# Refining a nanobody against a YCII-related protein

The target is a YCII-related domain-containing protein from a Flavobacteriales bacterium, and the binder is a 113-residue nanobody. All structures and binding effects described here are predicted by computation, not measured in a laboratory.

Target sequence: MNEYILLIRAKGDPMAKLPKDKQRSHIEKTGAFIKSMHEEGVMTDAQPLKPQGAIVSKAEDKMVHIAIDTDREVIAGYYIIHAKTLDDAIKVAKSDPRFEEGNWKIEVRPVMQVEGINQ

Starting nanobody: DVQLQASGGGSVQAGGSLRLSCVASQNISGMFLMGWYRQVPGSQRERVALILKDGTLYAGSVEGRFTISRDNAKNSIYLQMNNLKPEDSAVYYCRAAGFSSYWGQGTQVTVSS

Predicted structure:
Amino acid sequence: MNEYILLIRAKGDPMAKLPKDKQRSHIEKTGAFIKSMHEEGVMTDAQPLKPQGAIVSKAEDKMVHIAIDTDREVIAGYYIIHAKTLDDAIKVAKSDPRFEEGNWKIEVRPVMQVEGINQ
Amino acid sequence: DVQLQASGGGSVQAGGSLRLSCVASQNISGMFLMGWYRQVPGSQRERVALILKDGTLYAGSVEGRFTISRDNAKNSIYLQMNNLKPEDSAVYYCRAAGFSSYWGQGTQVTVSS
């Protein structure tokens, strides 16, 4: 089994224009999906993220930061999953009920094993 | 509540095939996952195969030999087991999970060498 991060991407809040009952249904469906995958041992972590934040970098020998541009696509959450292959991880991502409403993307990335960091 | 009934177990010689069925009492099209699991007495229950809304996952020990499938019109999932080996002998259980999780009663599979 290999570890993958699933980065949930969205522009704005894809649910904001839907009626409140659909927004609640979205939370309930995605929560139940996460619970089911966690009980299976497929998913070991899942968190929603606020769109507000900062990007830290180094420019001209100084540490700097800028606010995340919330008018662009941002990471709205993540999952940590375990699968045998990238193709299996993609099947898990495609099974997310969040795709029933709103314009979401899920970036599927294998976690690299590096001695001295996570080994 | 959803009731699951597993069937299709039996005895077979190594190299043989069996097809397990699991029939749900209600519509299963809304389930996030359905699967087959197996257990040998004294061991933990092992996942064999999962069917997700968009794809299937298999244990390494059964890949290429077993196929999980679903028929939403019949509220059923199946496990086609080919090239059976003695180590496949176990009680097989089906599961369906959505907002709640449901388990079927087991069906015995016995593979003789």
């Amino acid at each position: 089994m290999n570890e993958y991060i699933l980065l949930i991407r969205a522009k704005g809040d894809p649910m904001a224009k839907l009626p409140k009952d659909k927004q609640r249904s979205h939370i309930e469906k995605t929560g139940a999906f996460i619970k089911s995958m966690h009980e299976e041992g497929v998913m070991t972590d899942a968190q929603p993220l606020k769109p507000q934040g900062a990007i830290v970098s180094k420019a001209e020998d100084k540490m700097v930061h800028i606010a995340i541009d919330t008018d662009r696509e941002v990471i709205a959450g993540y999952y940590i999953i375990h699968a045998k292959t990238l193709d299996d991880a993609i099947k898990v991502a495609k099974s997310d009920p969040r795709f029933e409403e709103g314009n979401w993307k899920i970036e599927v990335r294998p976690v690299m094993q590096v001695e001295g960091i996570n080994q | 509540d959803v009731q699951l009934q597993a069937s299709g177990g039996g005895s077979v010689q190594a190299g043989g095939s069996l097809r397990l069925s699991c029939v749900a009492s209600q519509n299963i099209s809304g389930m996030f996952l359905m699967g087959w699991y197996r257990q040998v007495p004294g061991s933990q229950r092992e996942r064999v195969a999962l069917i997700l809304k968009d794809g299937t996952l298999y244990a390494g020990s059964v890949e290429g030999r077993f196929t999980i499938s679903r028929d939403n019109a019949k509220n059923s999932i199946y496990l086609q087991m080919n090239n059976l080996k003695p180590e496949d002998s176990a009680v097989y259980y089906c599961r369906a999970a959505g907002f709640s999780s449901y388990w079927g009663q087991g069906t015995q599979v016995t593979v003789s060498s």

Residues are numbered sequentially along each chain, not by an antibody scheme.

The starting design sits against two helical stretches of the target. CDR1 and CDR3 cover the one running through Ala32, Ser36, Glu39 and Glu40, while CDR2 lies along the one carrying Asp88, Lys91, Val92 and Ser95. The nanobody's framework also takes part: Tyr37 and Arg47 reach the target's Glu40, and Glu63 forms a salt bridge with its Lys84.

## Mutant 1: F32N, L33A, T56I

Combining F32N and L33A in CDR1 with T56I in CDR2 gives a design predicted to bind better. The binder's Phe32 packs against the target's Lys29, Ala32, Phe33 and Pro97. The smaller, polar Asn32 keeps Phe33, adds Ser36, and hydrogen-bonds to Ser36 and the Ala32 backbone. Ala33 retains only Leu33's contact with the target's Glu40, and Ile56 preserves a backbone hydrogen bond to its Lys91.

Nearby, CDR3 gains hydrogen bonds to the target's Lys35 and Glu39, though the binder's Arg47 loses its salt bridge to Glu40. The new polar contacts may explain the gain, but no single change can be credited. All three are carried forward.

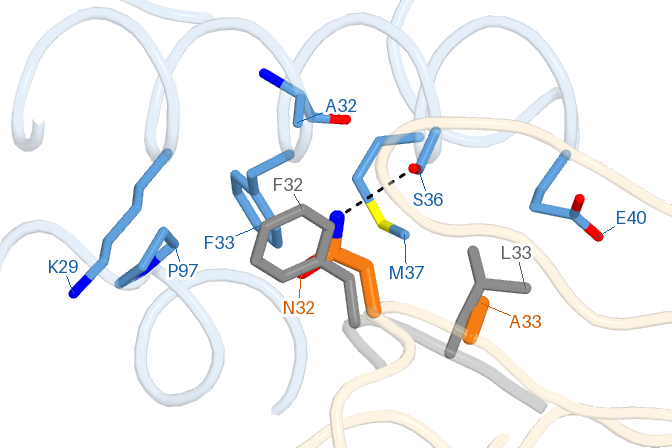
F32N and L33A near the target's Ala32, Phe33, Ser36 and Glu40, with old side chains gray, new ones orange and target residues blue. Throughout, dashed lines are the polar contacts of just the one model drawn; only those that persist from model to model count as bonds in the text.

## Mutant 2: L50P, L57I

With L50P and L57I in CDR2, the nanobody is expected to be a far weaker binder. In the best design so far, Leu50 rests on the target's Glu40 and Leu57 on its Asp88 and Lys91. The mutant has no reliable pose from which to read new contacts. Proline could distort the backbone and isoleucine could fit poorly, but their effects cannot be separated here.

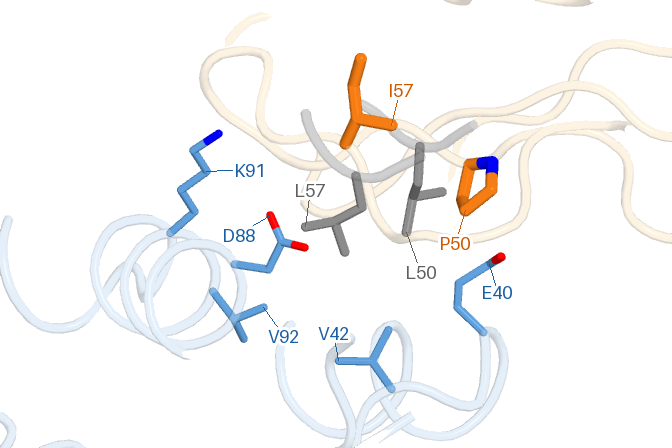
L50P and L57I beside the target's Glu40, Asp88 and Lys91.

## Mutant 3: L50A, L57I, G98K

L50A, L57I and the CDR3 change G98K are together computed to be highly unfavorable. Alanine shortens the side chain that meets the target's Glu40, and lysine adds bulk and charge where Gly98 makes a backbone hydrogen bond to the target's Ser36. The placement is again uncertain, and L57I, shared with the previous mutant, is a possible common cause.

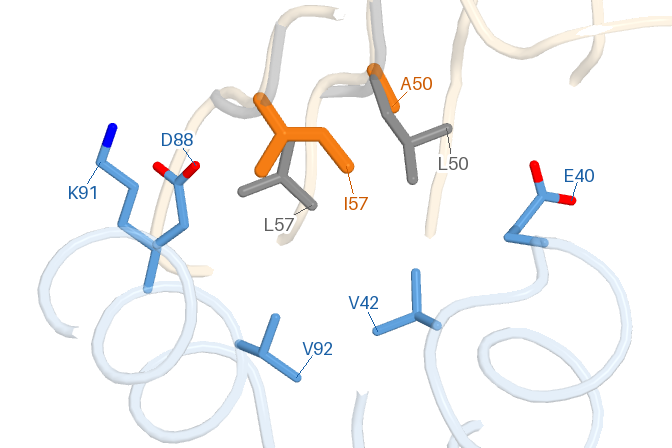
L50A and L57I overlaid on the earlier design's pose, near the target's Glu40, Asp88 and Lys91.

## Mutant 4: G98L, F99P

The CDR3 pair G98L and F99P is predicted to bind worse. Leu98 only grazes the target's Ser36, losing glycine's hydrogen bond. Pro99 still packs against the target's Ala32 but gives up Phe99's backbone bond to Lys35, perhaps because proline has no amide hydrogen to donate. The binder's Arg95 also loses its salt bridge to Glu39, and new hydrogen bonds elsewhere in the loop apparently do not compensate.

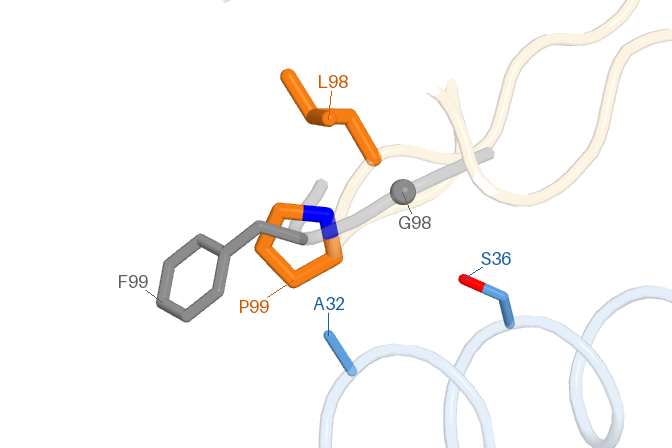
G98L and F99P next to the target's Ala32 and Ser36.

## Mutant 5: L57K, R95K, G98L

Predicted binding is much worse with L57K, R95K and G98L. The binder's Arg95 forms salt bridges with the target's Glu39 and Glu40; lysine keeps the charge but lacks arginine's broad hydrogen-bonding group. Lys57 puts a charge where leucine packs, and Leu98 replaces a flexible glycine. Without a dependable model of the complex, any of these could be responsible.

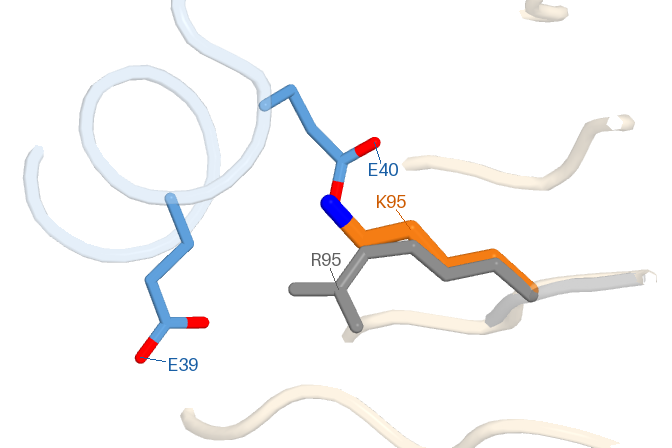
R95K superimposed on the earlier design's pose, by the target's Glu39 and Glu40.

## Mutant 6: L57I

L57I on its own is expected to make a much weaker binder. Ile57 still touches the target's Asp88 but loses leucine's packing against Lys91. The two side chains are equally large and hydrophobic, so shape is the likely issue: isoleucine branches closer to the backbone. This change could by itself account for mutants 2 and 3, which therefore say little about position 50.

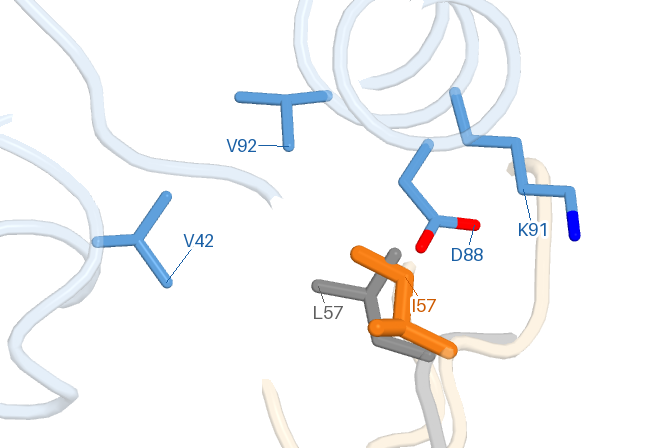
L57I among the target's Val42, Asp88, Lys91 and Val92.

## Mutant 7: G55R, R95H, G98P

The combination of G55R, R95H and G98P is computed to be strongly unfavorable, and no trustworthy pose emerges. The binder's Gly55 lies just within reach of the target's Lys91 and Ser95, so arginine there might meet charge repulsion. Histidine, shorter and mostly neutral, is unlikely to reproduce Arg95's salt bridges, and proline stiffens CDR3. These explanations remain guesses.

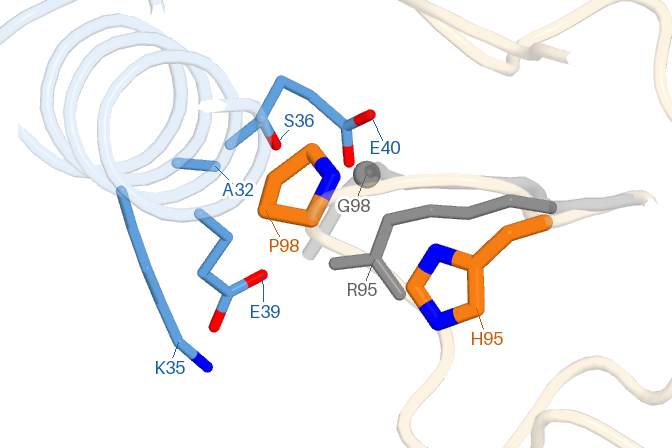
R95H and G98P laid over the earlier design's pose, near the target's Lys35, Ser36, Glu39 and Glu40.

## Mutant 8: A97T, S100D

A97T and S100D in CDR3 yield what is expected to be a stronger binder. Ala97 hardly reaches the target's Ser36 and Glu40, whereas Thr97 packs against both and hydrogen-bonds to Glu40, a good use of a small side chain bearing both a methyl and a hydroxyl. Ser100 has no stable contact, and Asp100 only brushes the target's oppositely charged Lys35.

The binder's Arg95 gains a hydrogen bond to the Glu39 backbone, while Ser101 loses its bond to that residue. The contacts suggest Thr97 matters more, though neither change is tested alone. Both join the best design so far.

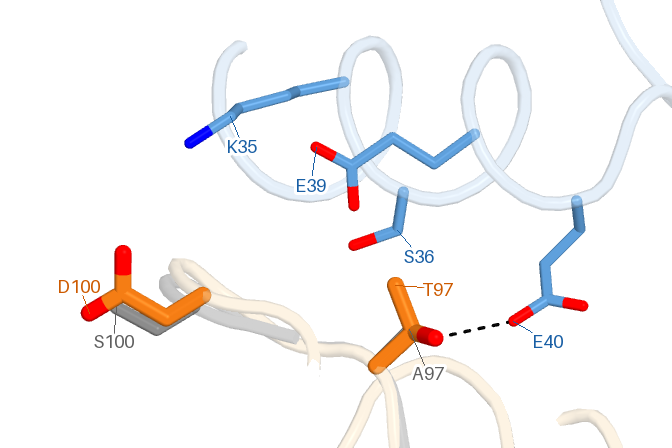
A97T and S100D facing the target's Lys35, Ser36, Glu39 and Glu40.

## Mutant 9: L57G, F99T

A nanobody carrying L57G and F99T is predicted to bind far worse. Thr99 keeps the backbone hydrogen bond to the target's Lys35, but Gly57 loses Lys91 and scarcely meets Asp88. The binder's Asp54 also lets go of the target's Lys94 and Ser95, although other contacts form. Removing Leu57's side chain plausibly unsettles CDR2, but Thr99 may contribute too.

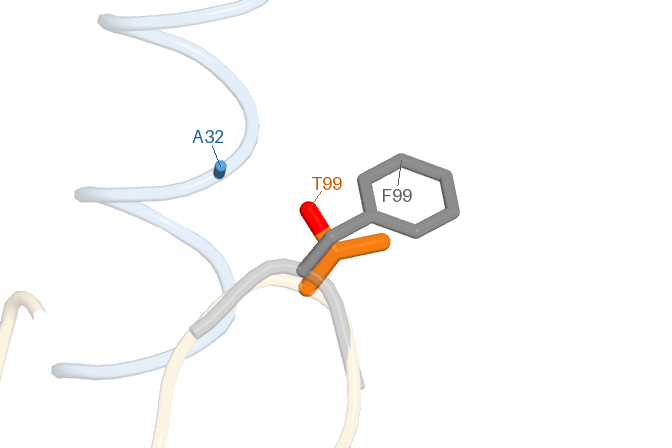
F99T beside the target's Ala32.

## Mutant 10: N32W, L52Y

Introducing N32W and L52Y is computed to be very unfavorable. The binder's Asn32 fits against the target's Phe33 and Ser36, and Leu52 against its hydrophobic Met37 and Val92. Larger aromatic rings may crowd either site, but the mutant's position is too uncertain to tell.

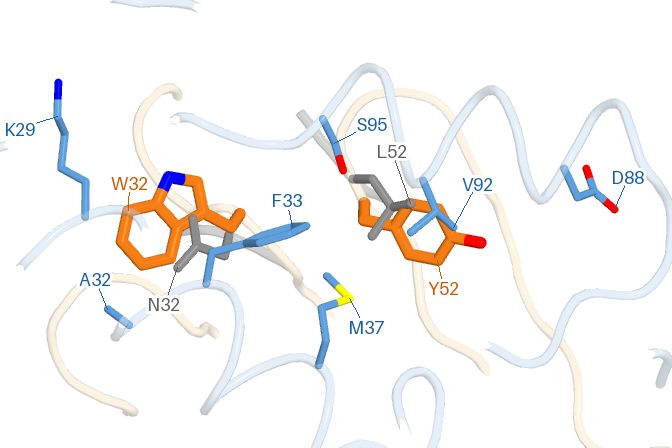
N32W and L52Y near the target's Ala32, Phe33, Met37 and Val92.

## Mutant 11: S101T

The single CDR3 change S101T is predicted to bind worse. Ser101 makes only slight contact with the target's Glu39, while Thr101 hydrogen-bonds to it. The contacts do not explain this outcome, a reminder that an extra hydrogen bond need not improve a design.

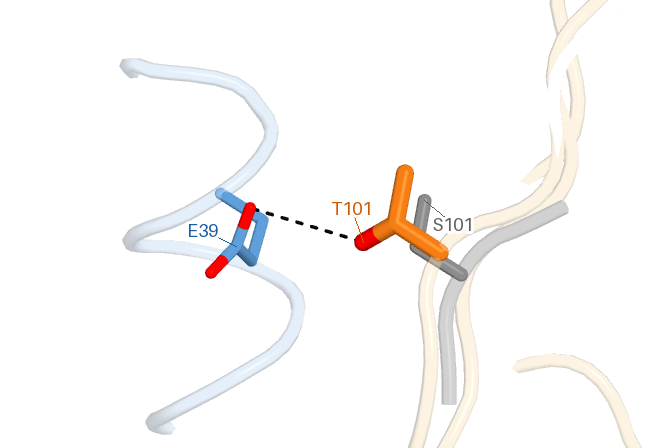
S101T next to the target's Glu39.

## Mutant 12: L50F, T97K

L50F with T97K is expected to produce a far weaker binder, and no convincing complex is found. Both original side chains pack on the target's Glu40, with Thr97 also hydrogen-bonding to it. Lysine would complement that acid's charge, but there may be too little room for it or for the phenylalanine ring.

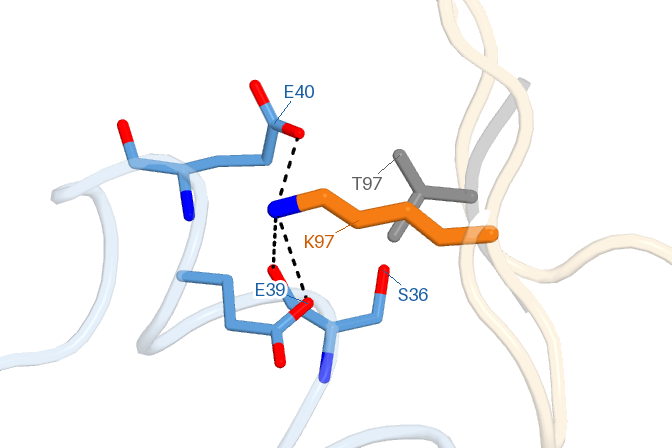
T97K by the target's Ser36, Glu39 and Glu40.

## Mutant 13: L52S

With only L52S, the design is predicted to bind much worse and lacks a well-defined pose. Small, polar serine is unlikely to cover the target's Met37 and Val92 as leucine does. Because the change is isolated, it is good evidence that this hydrophobic contact matters in the model.

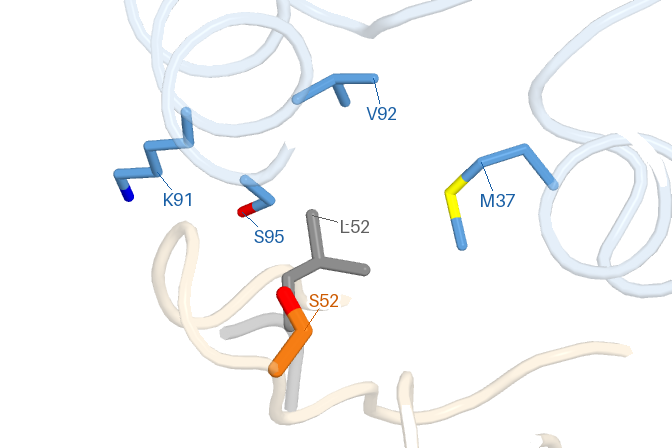
L52S placed on the earlier design's pose, near the target's Met37, Lys91, Val92 and Ser95.

## Mutant 14: F99W

F99W, alone in CDR3, is computed to be favorable. By now Phe99's only steady contact is its backbone hydrogen bond to the target's Lys35. Trp99 keeps that bond and packs against Gly31, Ala32 and Lys35, probably because the tiny glycine and alanine leave a helix surface that a broad ring can cover.

The binder's Thr97 gains hydrogen bonds to the target's Ser36, and Tyr37 bonds to the Glu40 backbone. Meanwhile, Asn32 loses its bond to Ser36 and Arg95 releases Glu40. Trp99 is kept.

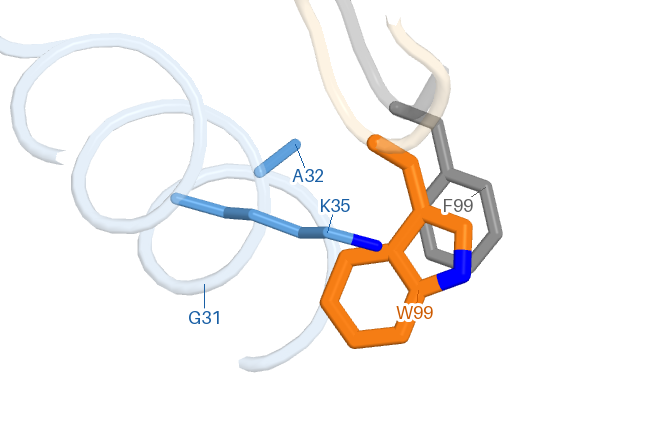
F99W against the target's Gly31, Ala32 and Lys35.

## Mutant 15: A33L, K53T

A33L in CDR1 and K53T in CDR2 are expected to give a much weaker binder, with no secure placement. Ala33 touches the target's Glu40, and Lys53 lies against its Ser95. Leu33 fits in the starting design but might now crowd its altered neighbors, or threonine may be too short to replace Lys53.

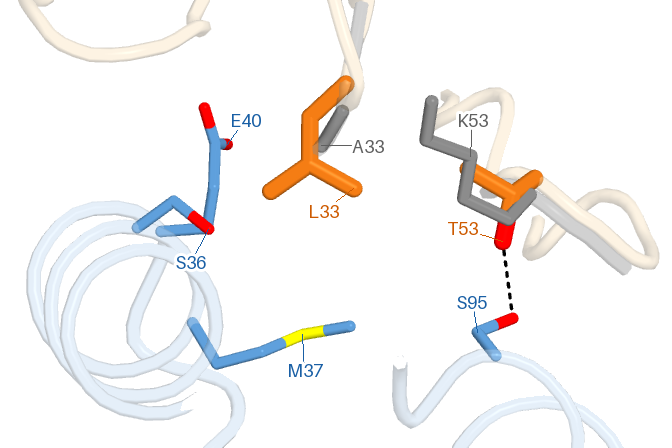
A33L and K53T near the target's Ser36, Met37, Glu40 and Ser95.

## Mutant 16: L52W, Y58Q, G98H

Together, L52W, Y58Q and G98H are predicted to bind far worse, and the pose is unresolved. The binder's Tyr58 only skims the target's Lys84, as Gly98 does its Ala32, Lys35 and Ser36. Leu52 packs firmly on Met37 and Val92, making oversized tryptophan a suspect, though the other changes cannot be cleared.

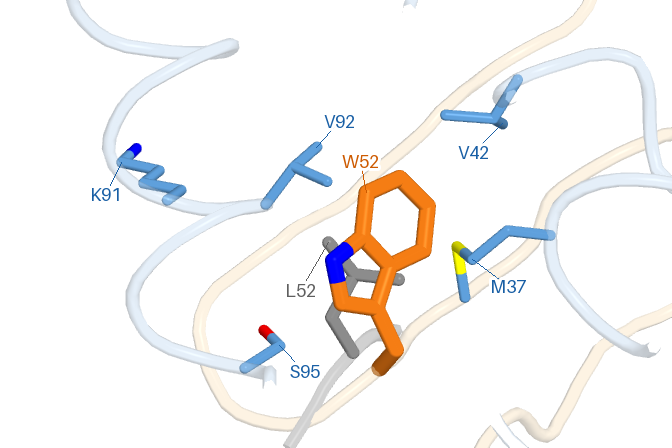
L52W among the target's Met37, Val42, Lys91, Val92 and Ser95.

## The final design

Mutant 14 is the best overall, combining F32N, L33A, T56I, A97T, S100D and F99W. It is predicted to bind far better than the starting design, with a confidently modelled interface.

Final nanobody: DVQLQASGGGSVQAGGSLRLSCVASQNISGMNAMGWYRQVPGSQRERVALILKDGILYAGSVEGRFTISRDNAKNSIYLQMNNLKPEDSAVYYCRATGWDSYWGQGTQVTVSS

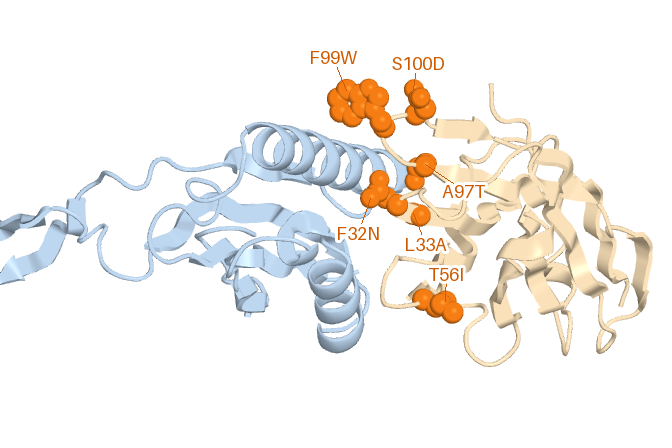
The final complex, with the target pale blue, the nanobody pale orange and side chains that differ from the start shown as orange spheres.

## What this target wants from a binder

Along the target's Gly31 to Glu40 stretch, the predictions favor a broad aromatic ring beside compact polar side chains. The binder's Trp99 covers Gly31, Ala32 and Lys35, Thr97 hydrogen-bonds to Ser36 and Glu40, and Asn32 packs on Phe33 and Ser36. Arg95 supplies a positive partner for Glu39, while Ala33, Tyr37, Arg47 and Leu50 surround Glu40.

On the other helix, they favor hydrophobic side chains of the right shape: Leu52 against the target's Val92 and nearby Met37, and Leu57 against Asp88 and Lys91. Backbone hydrogen bonds from the binder's Asp54 and Ile56, and Glu63's salt bridge to Lys84, complete this side.

The clearest changes to avoid are serine at binder position 52, isoleucine at 57 and, less severely, threonine at 101. Every mutant that replaces Leu50, Arg95 or Gly98 is also predicted to bind worse, but always alongside other changes, so the case for preserving those residues is less certain.